User: The target is a bacterial MmcQ/YjbR family DNA-binding protein: MNFKTFKTYCLSKPGVTEAYPMKGEVVWMKVSGKMFAMTNVKPLKMDGEMVSPYHFINLKCDPERALALRKKHSAIKPGWHQNKTHWNTLLMGKSTPDALVKELTDHSYNLVVASLPKKQREGLK
The starting design is a 72-residue helical minibinder: MLSEAELRAMSMEELDRLHDRIVKKLDRLEREIEALKGKGGRERARKKAEYKRLNRYYWIVIDVAALKEDAR

Modelled complex:
């Protein structure tokens, strides 16, 4: 899955907005002002000897589910620089299935929605 | 390089400026590494190691900014 496809997928969900901090180097995907996804806008600058992945996606995940997912998928890493209990880093590369990216994005979105006040949750329709 | 705790104490504006400085240094290192292709040996390897460390730090800065925004 590429950046454009990922962005379109996130924006198709109820109540999703985007913000471009860091002079547009990253995008924050939010639902009702709360972040559920972050990714780099442009591929990382690469020397092929130094870094392979083009895009990183940070997503929220239940701690127990995160452990199971990391056992199943090498592309799923603990959130390196975020709360490792509640965030995963997914490598968005050629070998990472689109269905996995969508599933994990849905999970993160739903966790954030579940954390919203009832009035806000009901307003997302 | 600042610790995660020190980064979390910075304002979003300060983190944005730090991000800019890191990107400029990564761009310079990338050019220097390319210029040493085929002849730089140990110097090129040292710059690649520096690039990897700085790139890791770059992602820490981005993640801290995301955490600060999410905490608002």
């Amino acid at each position: 899955m590429n950046f454009k496809t990922f962005k379109t997928y996130c924006l198709s969900k109820p109540g999703v907005t985007e913000a471009y901090p860091m002079k547009g180097e990253v995008v924050w995907m939010k639902v009702s002002g709360k972040m559920f996804a972050m990714t780099n806008v442009k591929p990382l600058k690469m020397d092929g000897e130094m870094v392979s992945p083009y895009h990183f996606i940070n997503l929220k995940c239940d701690p127990e589910r995160a452990l199971a997912l990391r056992k199943k998928h090498s592309a799923i890493k603990p959130g390196w620089h975020q709360n490792k209990t509640h965030w995963n880093t997914l490598l968005m590369g050629k070998s990472t299935p689109d269905a996995l990216v969508k599933e994990l994005t849905d999970h993160s979105y739903n966790l954030v929605v579940a954390s919203l006040p009832k009035k806000q949750r009901e307003g997302l329709k | 390089m600042l610790s995660e705790a020190e980064l979390r104490a910075m304002s979003m504006e300060e983190l944005d400026r730090l991000h800019d400085r890191i990107v400029k240094k990564l761009d310079r290192l990338e050019r220097e590494i390319e210029a040493l292709k085929g002849k730089g040996g140990r110097e090129r390897a040292r710059k690649k190691a520096e690039y990897k460390r700085l790139n890791r730090y770059y992602w820490i800065v981005i993640d801290v900014a995301a955490l600060k925004e999410d905490a608002r």
Where does it sit?

Reply: Against target strands carrying V26, W28, K30, M35, M38, F56 and K60, and loops bearing M22, E25, K45, W80 and H81. All structures and binding outcomes here are computed from modelled interfaces, not measured.

User: The start is our incumbent, the best design so far. Do binder mutations H19F, Y51I and E69T reduce binding?

Reply: H19 rests on target M22 and E25, Y51 grazes target K45, and E69 lies against target W28 and M35 while salt-bridging K30. Yes, predicted binding falls. The candidate cannot be placed reliably, so contacts offer no explanation.

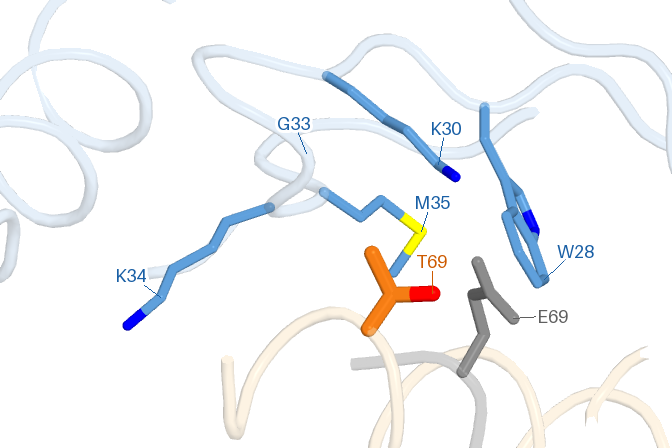
E69T, with the old side chain gray, the new one orange, and target W28, K30 and M35 blue. Each close-up shows one of several predicted models, with close polar atoms joined by dashes; the description keeps to bonds found in a majority of the models.

User: Are K48Y, I60H and E69Y tolerated without loss of affinity?

Reply: K48 brushes target D47, I60 skims target W80 and H81, and E69 pairs with target K30. No, predicted affinity is lost. The pose is uncertain, though tyrosine lacks the charge for that pairing.

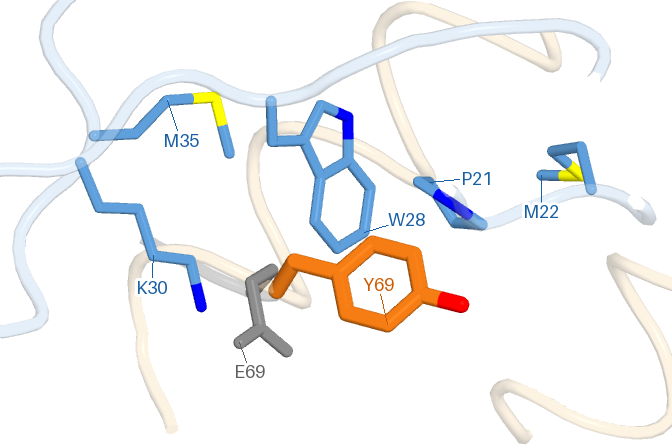
E69Y overlaid on the incumbent's pose, near target W28, K30 and M35.

User: Would A66F with L67N count as affinity-maturing?

Reply: A66 contacts target W28 and M35; L67 grazes target H81 and N83. No, computed affinity stays about flat, so neither is kept. F66 additionally reaches target M38 and W87, but binder D70 loses its bonds to target M35 and K60, perhaps cancelling the benefit.

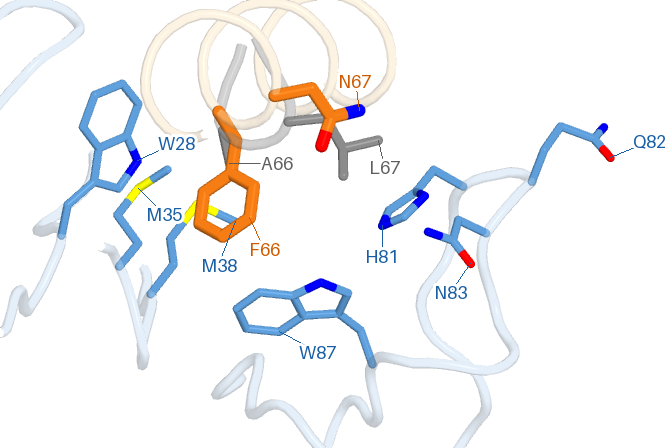
A66F and L67N with target W28, M35, M38, H81 and W87.

User: Is I60V with L67I an upgrade?

Reply: Both original residues lightly touch the target's H81 loop. No, it's a predicted sideways move, and the incumbent stays. V60 has no lasting contact while I67 meets target K84, suggesting a minor trade at the edge.

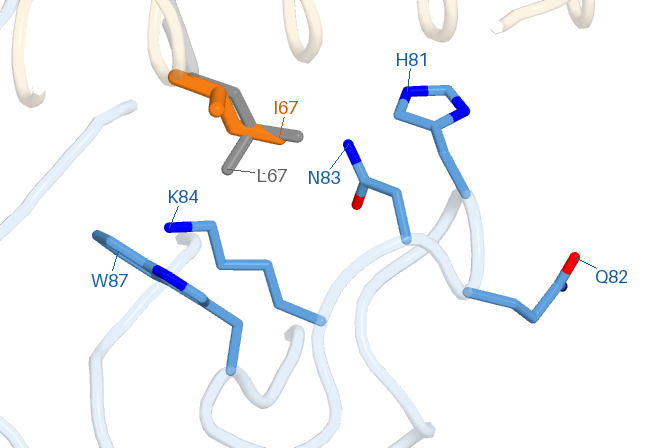
L67I beside target H81, N83 and K84.

User: Does the E4H, E69Y candidate show enhanced affinity?

Reply: E4 just reaches target H81, and E69 bridges to target K30. No, modelled affinity is diminished. No dependable pose emerges; the missing charge at 69 is again a suspect.

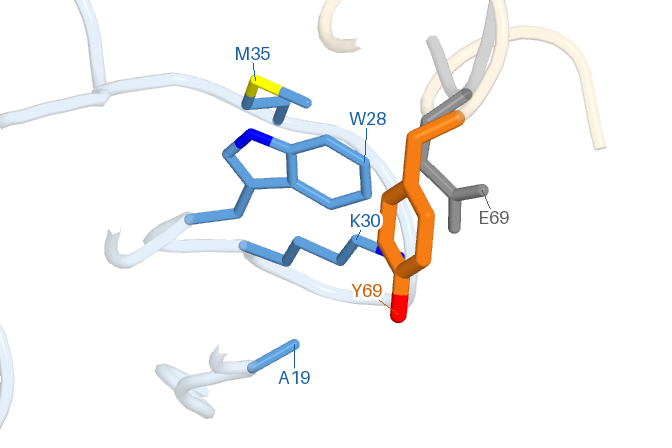
E69Y superimposed on the incumbent's pose, with target A19, W28, K30 and M35.

User: After D63E and E69R, is binding more or less avid?

Reply: D63 hydrogen-bonds to target N58 and the H81 backbone; E69 pairs with target K30. Less avid, the prediction suggests. The placement is unclear, but arginine could repel that lysine.

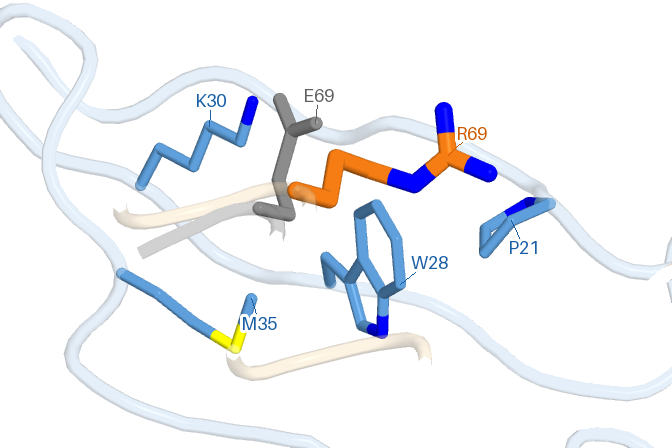
E69R laid onto the incumbent's pose, near target W28, K30 and M35.

User: Do E30D and R56E reduce binding?

Reply: E30 brushes target K45, and R56 has no consistent partner. No, predicted binding holds, leaving the incumbent in place. D30 skims target K45 through G48 and E56 stays unengaged, so both seem peripheral.

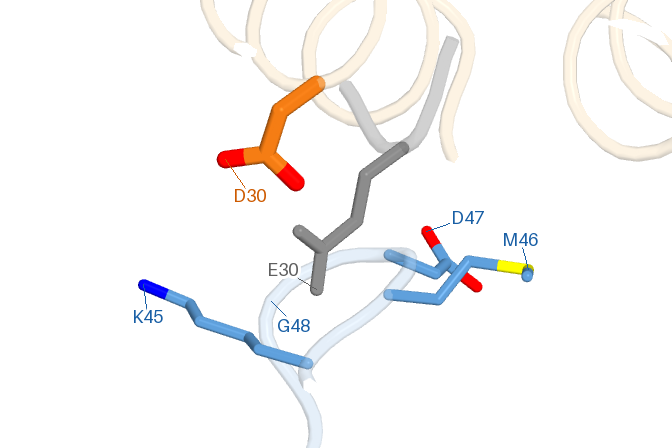
E30D beside target K45, M46, D47 and G48.

User: Are L15Y, I62L and A66W tolerated?

Reply: L15 grazes target M22, I62 sits on target V26 and M38, and A66 on target W28 and M35. No, computed affinity drops. Tryptophan may crowd the strands, though without a trustworthy pose that is conjecture.

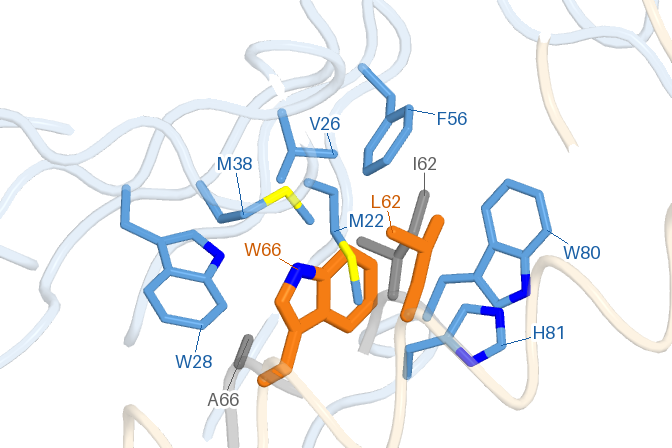
A66W and I62L with target V26, W28 and M38.

User: Would Y58K with D63M mature affinity?

Reply: Y58 lightly touches target E25 and L44; D63 hydrogen-bonds to target N58 and H81. Yes, predicted affinity rises greatly, and this becomes the incumbent. K58 salt-bridges target E25, while M63 nestles against target M38, N58 and W80. Charge pairing and replacing an acid among hydrophobic neighbours could both help; their shares cannot be separated.

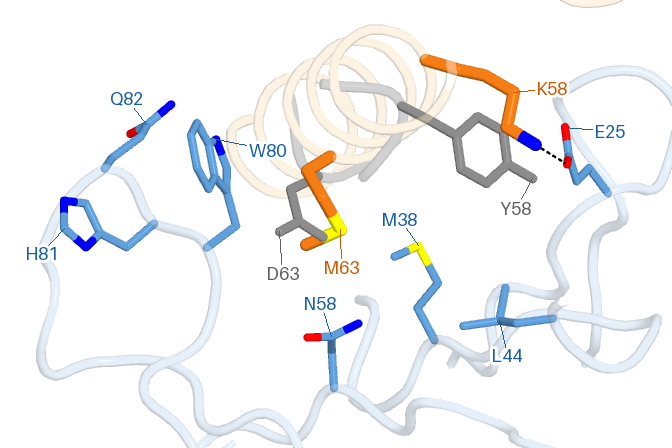
D63M and Y58K with target E25, M38, N58 and W80.

User: Is adding D16A, H19Y and L67N an upgrade?

Reply: D16 brushes target M22 and K23. H19 contacts target M22 and now hydrogen-bonds to E25, while L67 lies against target W80 and Q82. Yes, it's a predicted upgrade, and all three carry forward. Y19 keeps the histidine's contacts, adding target K23 and a hydrogen bond to the M22 backbone. N67 bonds to the target's H81 backbone, and A16 only grazes target M22. The new backbone bonds plausibly secure both loops.

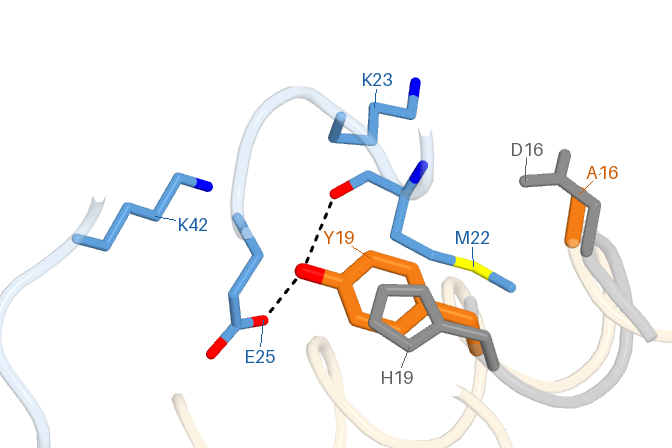
H19Y and D16A beside target M22, K23 and E25.

User: Does the Y19H, N55A candidate show enhanced affinity over this incumbent?

Reply: Y19 hydrogen-bonds to target M22 and E25, and N55 to the target's K45 backbone. No, expected affinity is diminished. H19 retains the bond to target E25, but both backbone bonds disappear. Histidine is probably too short, and alanine's side chain cannot hydrogen-bond.

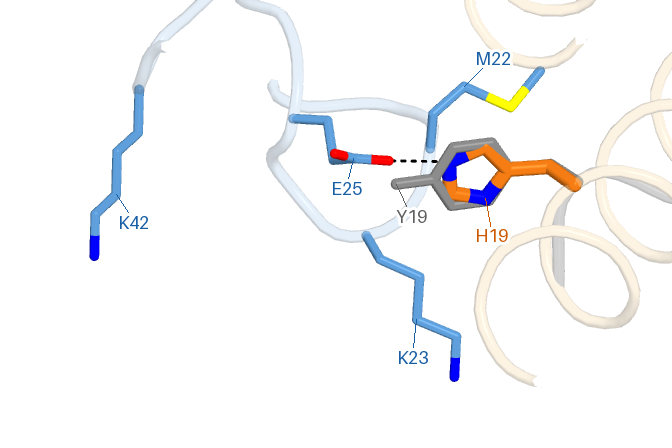
Y19H beside target M22, K23 and E25.

User: After E4N and N67T, is binding more or less avid?

Reply: E4 and N67 both hydrogen-bond to target H81. Apparently neither; modelled binding looks unchanged, and the incumbent stays. N4 disengages and T67 merely brushes target H81 and Q82, so those bonds seem dispensable.

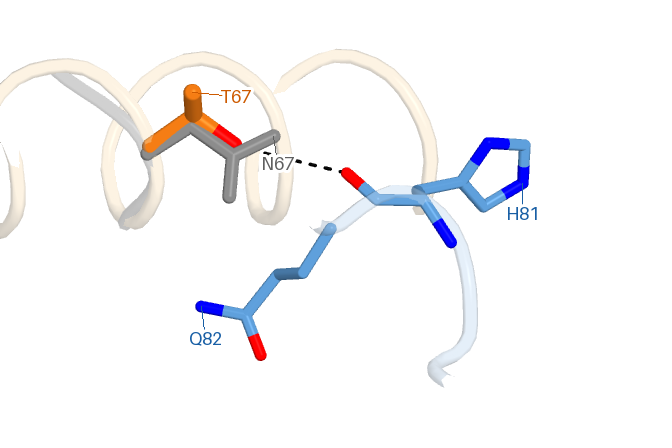
N67T near target H81 and Q82.

User: Do A66I and N67A reduce binding?

Reply: A66 rests on target W28; N67 engages target H81 and Q82. Yes, predicted binding falls sharply. I66 adds target M35 and M38, A67 loses the hydrogen bond, and binder M12, E30 and N55 lose contacts. Since threonine at 67 appears tolerated, suspicion falls on I66. Phenylalanine is accommodated at 66 in the starting design, so branching may matter more than size.

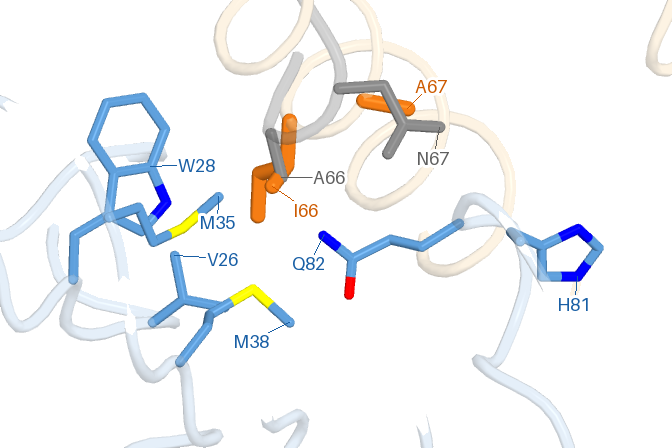
A66I and N67A with target W28, M35, M38 and H81.

User: Are Y51D, W59H and I62M tolerated?

Reply: Y51 grazes target K45, W59 spans target E25, V26, N40, L44, F56 and W80, and I62 meets target E25 and V26. No, much of the predicted affinity is lost. H59 scarcely reaches target N58 and T89, M62 retains target V26, and D51 skims target D47 and G48. Losing tryptophan's broad surface is the likeliest cause.

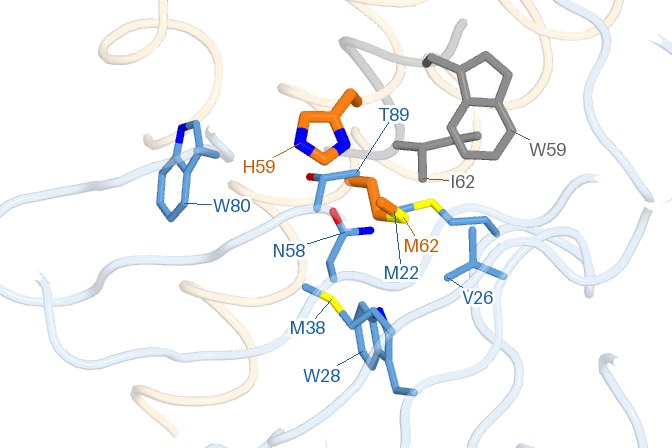
W59H and I62M with target V26, N58, W80 and T89.

User: Would D20Q with K58E be affinity-maturing?

Reply: D20 brushes target K23; K58 salt-bridges target E25. No, computed affinity erodes severely. Q20 leans on target K23, but E58 loses the bridge and binder Y19 loses its hydrogen bonds. Repulsion from target E25 may unsettle this region.

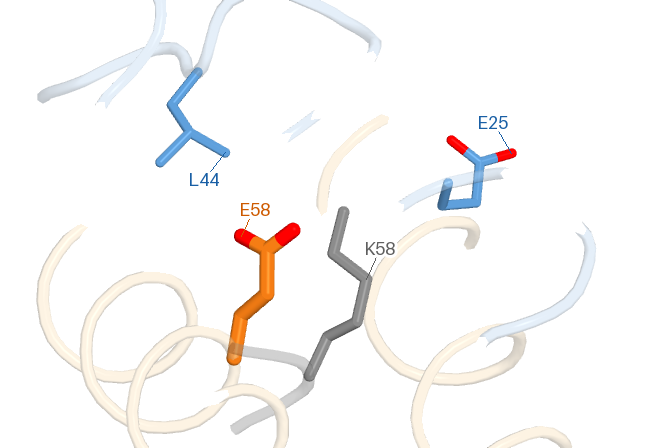
K58E with target E25 and L44.

User: Is the E4R, W59S, M63I candidate an upgrade?

Reply: E4 bonds to target H81, W59 covers the patch around target F56, and M63 contacts target M38, W80, H81 and Q82. No, it's a steep predicted downgrade. The binder shifts: R4 meets target W80, I63 still reaches target M38 and W80, and S59 hardly touches target F56. Serine probably leaves tryptophan's space unfilled.

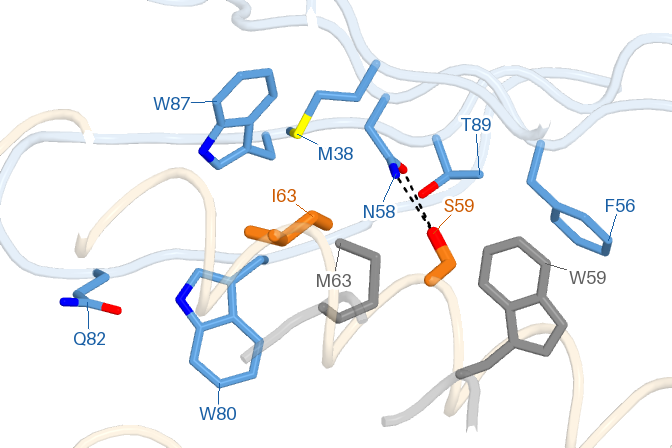
M63I and W59S with target M38, F56, N58 and W80.

User: Do V23K, I62L and M63H enhance affinity?

Reply: V23 grazes target E25, I62 lies on target E25 and V26, and M63 sits by target M38 and W80. No, modelled affinity is greatly diminished. In a shifted pose, K23 meets target E25, L62 target M22, V26 and M38, and H63 target M38, N58, W80 and W87. The altered shapes may displace binder Y19, whose hydrogen bonds vanish.

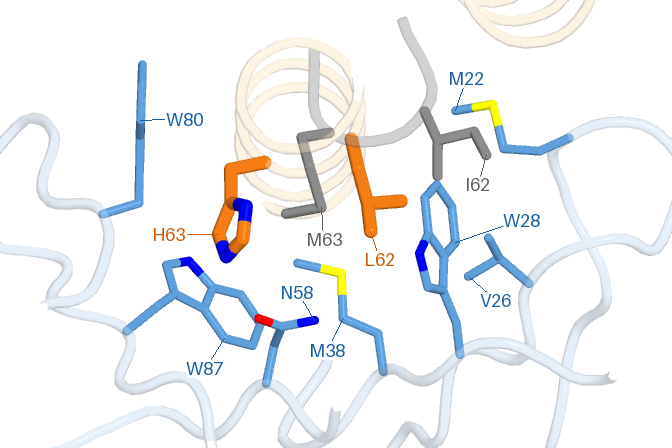
M63H and I62L with target V26, M38, W80 and W87.

User: After A65L and D70L, is binding more or less avid?

Reply: A65 skims target M22 and W28; D70 salt-bridges target K60. Less avid, by prediction. L65 meets target M22, while L70 contacts target M35, F36 and W87 and bonds through its backbone to K60. The added packing apparently fails to repay the lost bridge and the contacts lost by binder M12, E30 and N55.

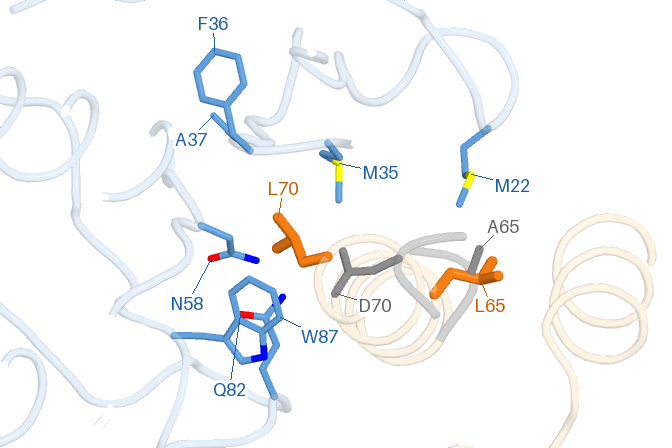
D70L and A65L with target M22, M35, F36 and W87.

User: Do Y19R, D20E and E69D reduce binding?

Reply: Y19 bonds to target M22 and E25, D20 brushes target K23, and E69 engages target W28, K30 and M35. Yes, predicted binding drops heavily. Yet R19 keeps the backbone bond and salt-bridges target E25, E20 meets target K23, and D69 still pairs with target K30, though with less packing. The contacts do not explain so large a loss.

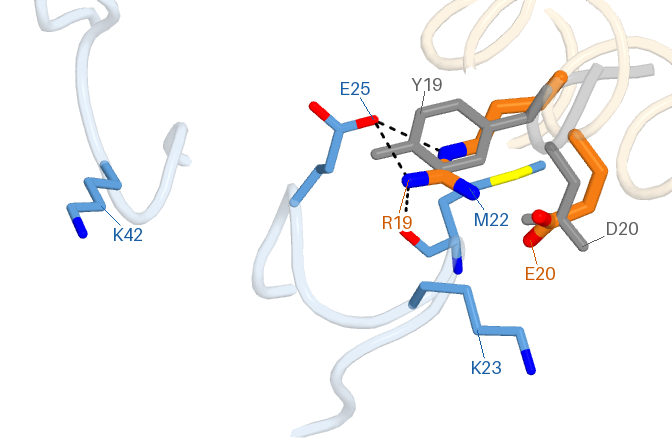
Y19R and D20E beside target M22, K23 and E25.

User: Which design comes out best overall?

Reply: The incumbent carrying D16A, H19Y, Y58K, D63M and L67N, predicted to bind far better than the start: MLSEAELRAMSMEELARLYDRIVKKLDRLEREIEALKGKGGRERARKKAEYKRLNRYKWIVIMVAANKEDAR

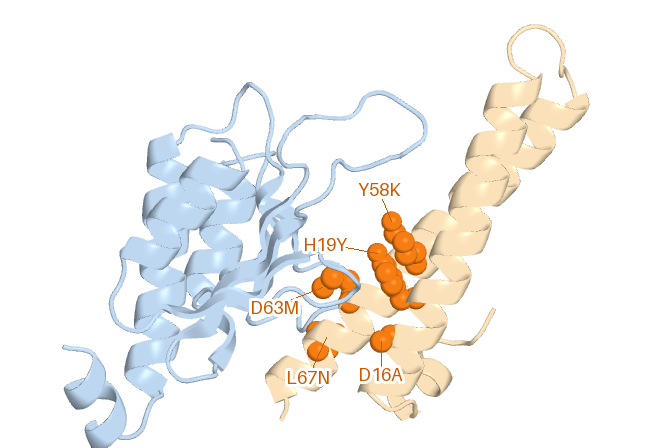
The final complex, with the target pale blue, the binder pale orange and side chains differing from the start as orange spheres.

User: What does this target want from a binder?

Reply: The predictions favor a hydrophobic centre on the binder's third helix: broad W59 over target V26, L44 and F56, I62 against target V26, flexible M63 beside target M38 and W80, and small A66 on target W28. Around it they favor complementary charges, with K58 facing target E25, E69 facing target K30 and D70 facing target K60. Y19 and N55 supply hydrogen bonds to the target's loop backbones, while binder positions 4, 30, 56 and 67 look more forgiving.

Candidates fare worse in the predictions when they shrink W59, put an acid at 58, replace I62 or E69, or place isoleucine or tryptophan at 66. Because the mutations come in groups, each preference remains an inference.